Designing a three-helix minibinder against a bacterial DNA polymerase

Our starting design was a 65-residue minibinder whose three helices lay against a largely helical, hydrophobic surface of a protein annotated as a bacterial DNA polymerase, possibly just one domain of it. The structures and effects that follow are a structural model's predictions, plausible but untested by experiment.

The target sequence: MTKPIVWVHGDCLSPYNPGLQKYPDAPAIWVWDEALIDEWQLSLKRVTFIYECLLELPVVIRRGDVAQEILAFAREHDGNLVVTANSPSPRFDDICNQIEGFIAVETLEVEPFFDYDGYIDLKRFSRYWKVAQNYVFE

The starting binder: QNVADFSPEQKAQLAELRKMSRKMLDKLTSAETKEAMRKHFREFFREVKEKGFSEAVVEQAWNEN

In silico complex, binder last:
């Protein structure tokens, strides 16, 4: 019997994440990548964007080694399949390879939507600056 | 909004804001609940407002990656 868990990562922080849509009742996890945090590769704008997305997503939030946290989460839920949105990042590929040594990984394609991608970037960028302005200057 | 054109005071403010942002990042990403995350996020912006940083400095820190 397939018991999926959903891994949500920074390249698809949306309620329209294909893993969340395909398996809406599956446990879902976000992992703050310790390596990226340690190297200060997360800007304030990006952190704010991720924070606001996480508040609205049905995910359990962890921090550490991404593959190890996902594997631990799968064990906690007796999961035998990790479902995630595809990403062009080499780090995503490395993480998937580490997981696949222990649990099957299903990678789902994100539907292309030209106006949606452009709209989201502009709206989220403008929203975060407006949030900073409201808290700092008003 | 060129950092090279910032005054010495603005450069000092930017350095302080970057330090505060790193501290907030550590707290936010170590939080195990969404409620704790929200608390840390709100505390950060309250502190930024209290410091009275110039708009150019805040905008620069916001847009850095």
């Amino acid at each position: 019997m397939t018991k999926p868990i959903v891994w949500v990562h920074g390249d698809c922080l949306s309620p329209y994440n294909p893993g969340l849509q395909k398996y809406p009742d599956a446990p879902a996890i976000w992992v703050w990548d310790e390596a990226l945090i340690d190297e200060w590769q997360l800007s304030l704008k990006r952190v704010t964007f991720i924070y606001e997305c996480l508040l609205e997503l049905p995910v359990v939030i962890r921090r550490g080694d991404v593959a190890q946290e996902i594997l631990a989460f799968a064990r906690e839920h007796d999961g035998n399949l990790v479902v995630t949105a595809n990403s062009p990042s080499p780090r995503f590929d490395d993480i998937c390879n580490q997981i696949e040594g222990f649990i099957a990984v299903e990678t789902l394609e994100v539907e292309p939507f030209f106006d949606y991608d452009g709209y989201i970037d502009l709206k989220r960028f403008s929203r975060y600056w407006k949030v900073a302005q409201n808290y700092v200057f008003e | 909004q060129n950092v090279a054109d910032f005054s010495p005071e603005q450069k000092a403010q930017l350095a302080e804001l970057r330090k505060m942002s790193r501290k907030m990042l550590d707290k936010l990403t170590s939080a195990e609940t969404k409620e704790a995350m929200r608390k840390h996020f709100r505390e950060f912006f309250r502190e930024v407002k209290e410091k009275g940083f110039s708009e150019a400095v805040v905008e620069q820190a916001w847009n850095e990656n």

The first helix covered the target's W32, W40 and V47. The second crossed target Y51 and L55 and ran on to V136, while the third set the binder's W62 among target L44, K45, T48 and Y128. A script chose substitutions in the binder, and each trial was compared with the template, meaning the best design so far.

Trial 1. E35R with F41L made the design far less likely to bind, by the model. Position 35 had no stable contact either way. In helix 2, F41 had rested on target T48 and Y51, whereas leucine reached only T48. The lost aromatic contact was the likelier cause, though the pair was not separated.

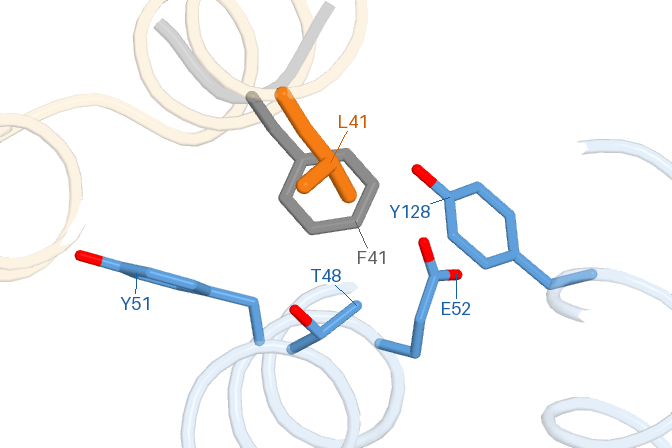
F41L near target T48, Y51, E52 and Y128, with the old side chain gray, the new one orange and target residues blue. Here and below, any dashes link polar atoms that lie close in one sampled model; the text follows the consensus of the predictions, so the two can differ.

Trial 2. With K34P and F41L, predicted binding again became much less likely. K34, in helix 2, had hydrogen-bonded to the backbone of target L54 and L57, which proline's side chain cannot do; only its contact with target L55 survived. Leucine 41 touched target T48 and Y128 but again missed Y51.

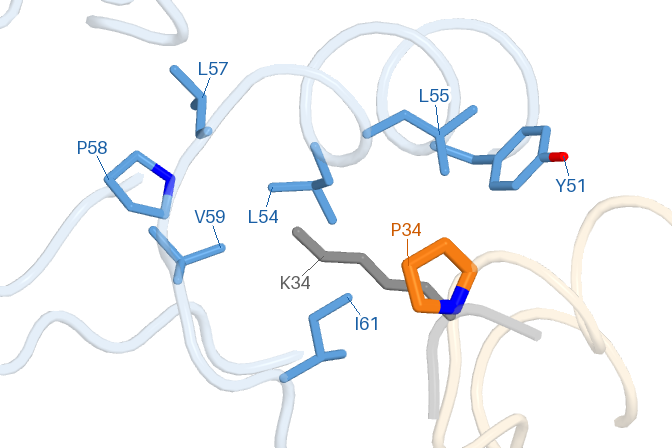
K34P beside target L54, L55, L57 and I61.

Trial 3. R38M and V48F, both in helix 2, left the binder far less likely to bind, by the model. Methionine kept arginine's contact with target L55 and added Y51. But V48 had nestled against target V136, and phenylalanine merely grazed A132, perhaps because the ring was too bulky for that spot.

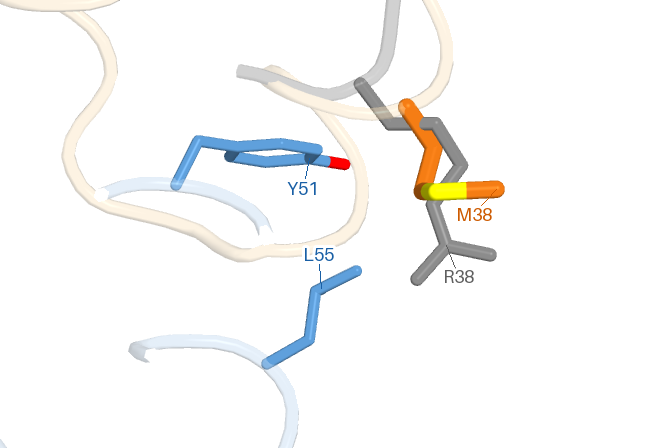
R38M beside target Y51 and L55.

Trial 4. The model rated M37L with F41I much less likely to bind. Both original side chains had met target Y51, and M37 also reached L54 and I61. The variant could not be placed reliably, so there were no new contacts to explain the drop.

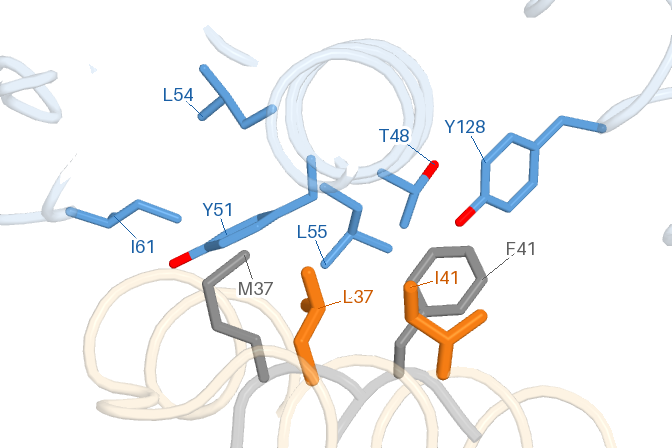
M37L and F41I with target T48, Y51, L54 and I61.

Trial 5. S21L with K49Y was more likely to bind, by the model, and became the template. In helix 1, serine had only brushed target W40 and L44; leucine packed against both, plausibly burying more hydrophobic surface. Tyrosine 49 made no stable contact, giving up lysine's hold on target V136 and the E138 backbone. Elsewhere, binder F41 gained target V136 and R42 gained F137. Both substitutions were carried forward, their separate contributions unknown.

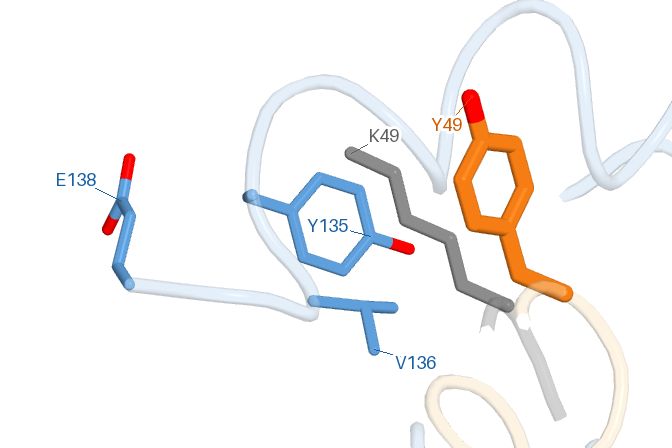
K49Y near target Y135, V136 and E138.

Trial 6. L25I and R38T gave a design the model judged less likely to bind. Isoleucine kept leucine's contacts with target W40 and V47. The short threonine hydrogen-bonded to target Y51 but no longer reached L55. Both newcomers branch at the beta carbon, which helices tend to disfavor, and that may have contributed.

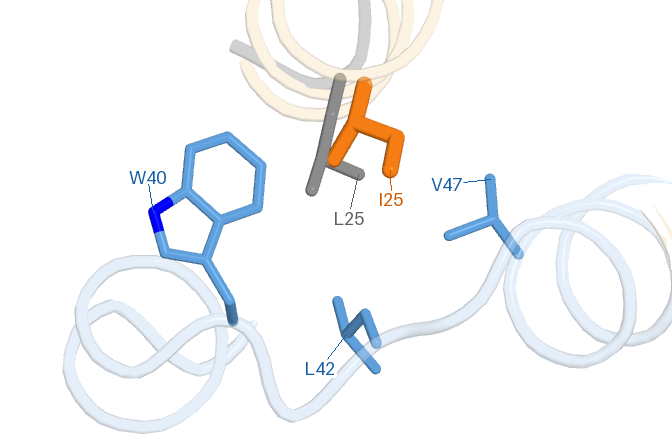
L25I beside target W40, L42 and V47.

Trial 7. After R22W and N65S, binding was far less likely, by the model. R22, in helix 1, had lain against target W40; tryptophan went to I37 and D38 instead, and binder L25 lost W40 too. At the binder's C-terminus, serine replaced glancing contacts with a hydrogen bond to the W40 backbone, apparently too little to compensate.

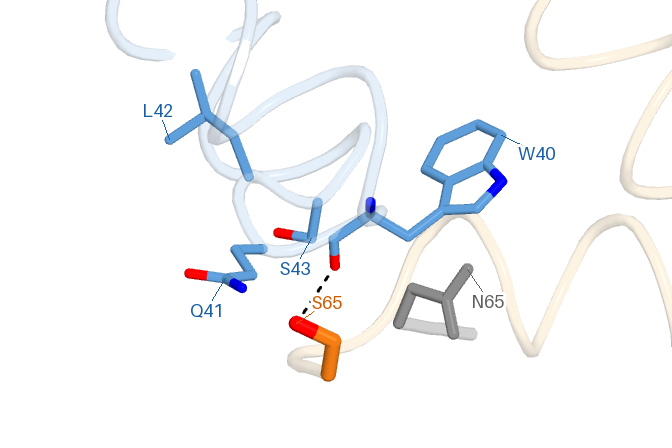
N65S beside target W40, Q41, L42 and S43.

Trial 8. K34R with V58F sharply lowered the predicted likelihood of binding. Lysine had bonded to the target backbone at L54 and L57, and valine, in helix 3, had touched target F125. Both replacements were bulkier, but with no dependable pose for the variant, crowding remained a guess.

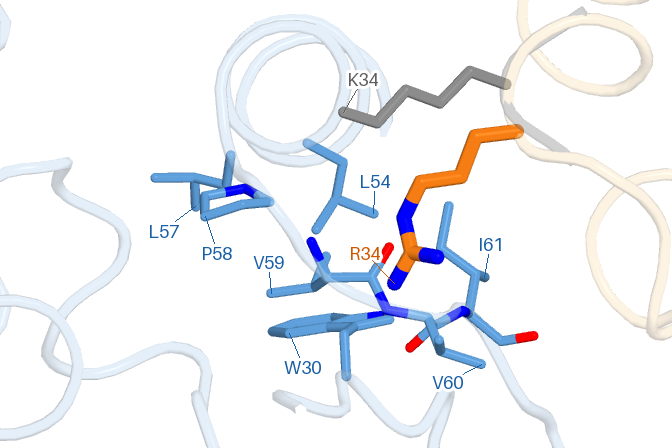
K34R, with the variant laid onto the earlier design's pose, near target L54, L57 and I61.

Trial 9. Combining W62Y and N65T made binding much less likely, by the model. In this template, W62 lay among target L44, K45, T48, L122, R124, F125 and Y128. Tyrosine kept the hydrogen bonds to the target backbone but lost packing against T48, L122 and Y128, suggesting that a single ring underfilled the site. Threonine 65 picked up target Q41.

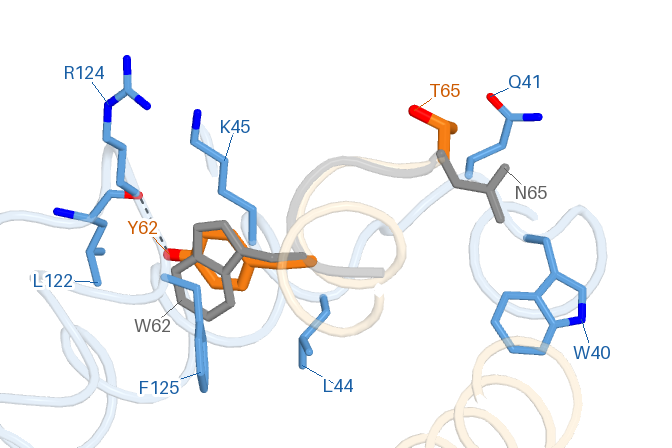
W62Y and N65T with target Q41, L44, K45, L122 and F125.

Trial 10. F45V with W62V came out far less likely to bind in the model. Valine 62 retained only target F125 from tryptophan's broad set of partners, and the backbone hydrogen bonds disappeared. In helix 2, valine 45 kept target W129 and traded F125 for A132, Q133 and V136. Removing two large aromatics probably left this end of the interface poorly filled.

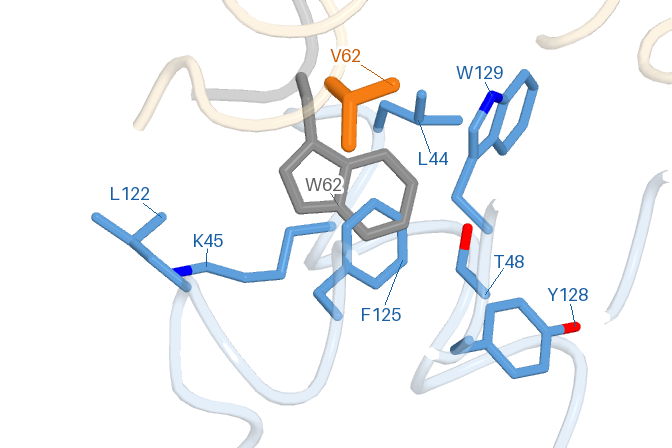
W62V among target L44, K45, T48, F125 and Y128.

Trial 11. K34P and F41L, now tried on the newer template, were much less likely to bind, by the model. Proline again forfeited the bonds to the target's L54 and L57 backbone. Leucine kept target Y51 this time but lost T48 and V136, so it still covered less than phenylalanine had.

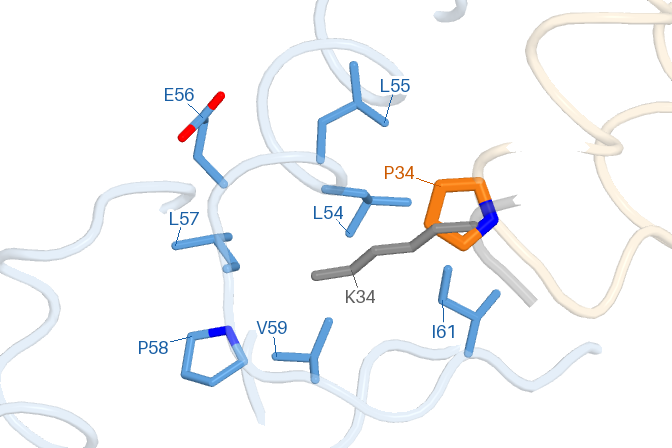
K34P near target L54, L55 and L57.

Trial 12. For R38V with E59R, the model found binding less likely. Valine preserved the contacts with target Y51 and L55. In helix 3, E59 had touched target R124 and hydrogen-bonded to the F125 backbone; arginine kept only the packing on F125. Placing a positive charge near R124 may have been unfavorable.

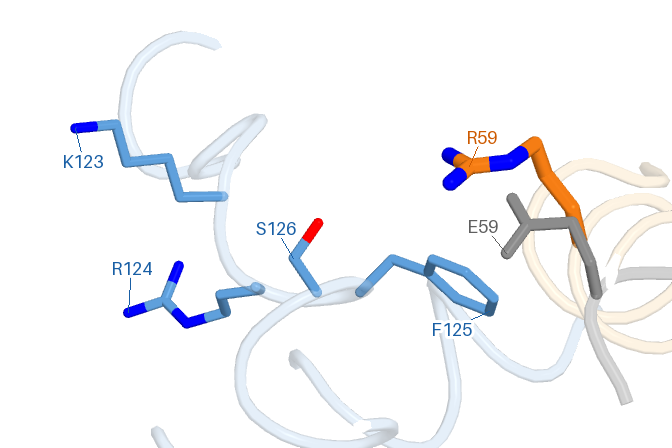
E59R near target K123, R124, F125 and S126.

Trial 13. K34P paired with F41Q was far less likely to bind, by the model. Proline lost the backbone bonds and scarcely reached target L55. Glutamine stayed on target Y51 and hydrogen-bonded to E52 and Y128, but left T48 and V136. Its new polar contacts apparently could not offset the combined losses.

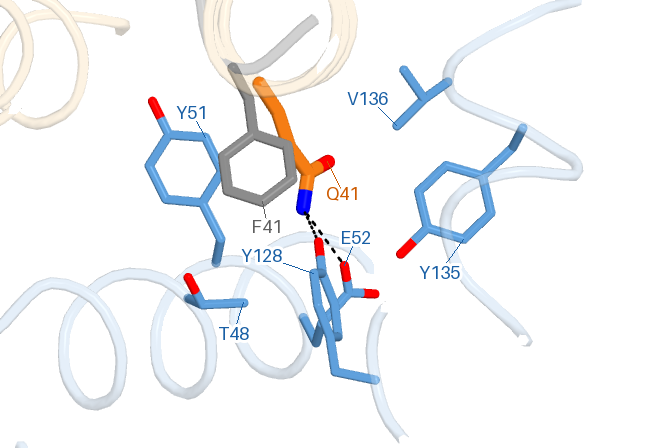
F41Q among target T48, Y51, E52 and Y128.

Trial 14. R22Q and R38Y brought a steep fall in the modelled likelihood of binding. Glutamine let go of target W40, as did binder L25. Tyrosine only skimmed target Y51 and Y135, where arginine had packed on Y51 and L55. Its rigid ring may have followed that surface less well than a flexible chain.

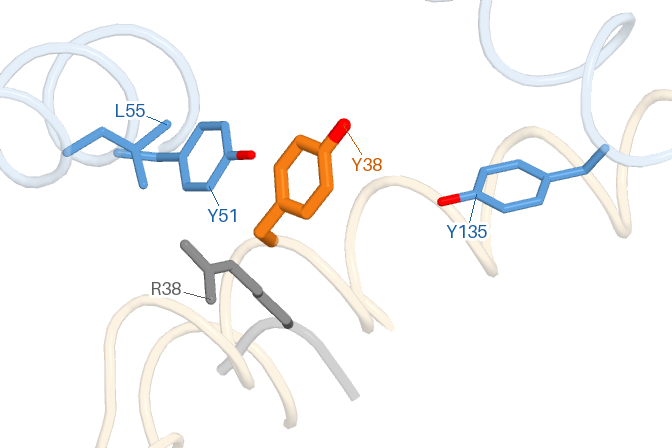
R38Y near target Y51, L55 and Y135.

Trial 15. With F41L and F44Q, the design was much less likely to bind, by the model. These rings, a turn apart in helix 2, had covered target L44, T48, Y51 and V136. No trustworthy pose emerged, so the loss of hydrophobic packing was only a possible explanation.

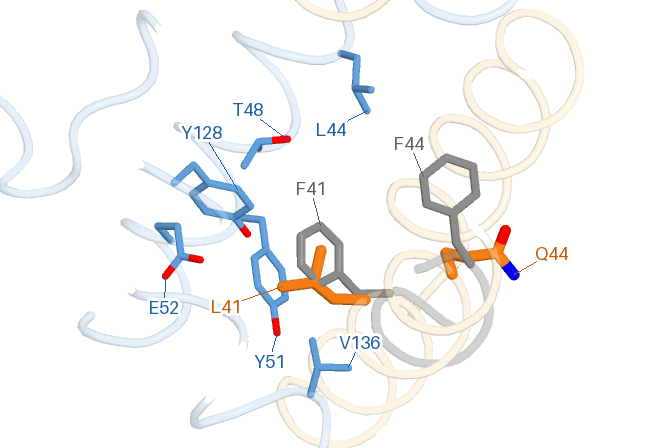
F41L and F44Q with target L44, T48, Y51 and V136.

Trial 16. M37L with R38K was more likely to bind, by the model, and became the template. Leucine kept methionine's contacts with target Y51, L54 and I61, while lysine kept L55 and released Y51. Binder R22 gained a bond to the target's I37 backbone, but binder D26 lost a salt bridge to R63. These contacts did not clearly explain the gain. Since M37L was tolerated here, F41I looked the likelier problem in trial 4.

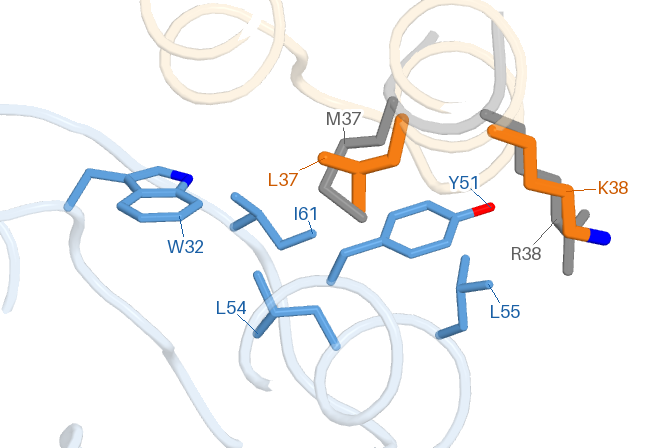
M37L and R38K beside target Y51, L54, L55 and I61.

Trial 17. L28I and T29S, both in helix 1, made predicted binding less likely. Isoleucine touched target W32 instead of Y51. Serine kept W32 and the hydrogen bond to target R63, but lost packing against I37 and R63, presumably for want of threonine's methyl group.

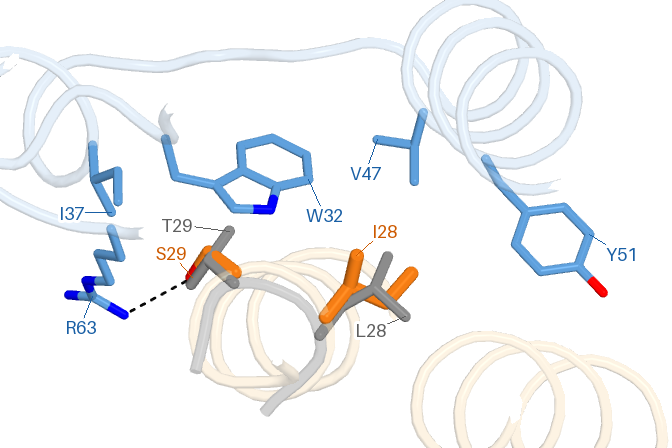
T29S and L28I with target W32, I37, Y51 and R63.

The best design was therefore that of trial 16, carrying S21L, K49Y, M37L and R38K. By the model, it was far more likely to bind than the start, and its interface was predicted with confidence. Its Y49 now lay against target W129, A132, Q133, V136 and F137.

The final binder: QNVADFSPEQKAQLAELRKMLRKMLDKLTSAETKEALKKHFREFFREVYEKGFSEAVVEQAWNEN

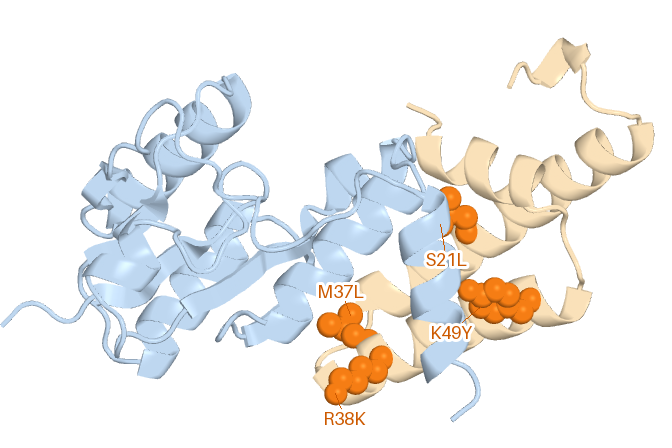
The final complex, with the target pale blue, the binder pale orange and side chains that differ from the start as orange spheres.

So what did this target want? Substitutions always came in pairs, so preferences at single positions remain inferences. The predictions favored large aromatics at the binder's center: F41 against target T48 and Y51, and W62 filling the site lined by L44, K45, L122, F125 and Y128, supported by binder F44, F45 and Y49. Around them, they favored leucine at binder positions 21, 28 and 37, on target L44, Y51 and the L54/I61 patch respectively, and a compact valine at 48.

Among polar binder residues, the predictions favored K34 bonding to the target backbone near L57, T29 against R63, R22 near I37 and W40, and a flexible, positively charged side chain at 38 over L55. They argued against shrinking the aromatics at 41 and 62, putting proline at 34, or reversing the charge at 59, and new hydrogen bonds did not rescue variants that had given up hydrophobic packing.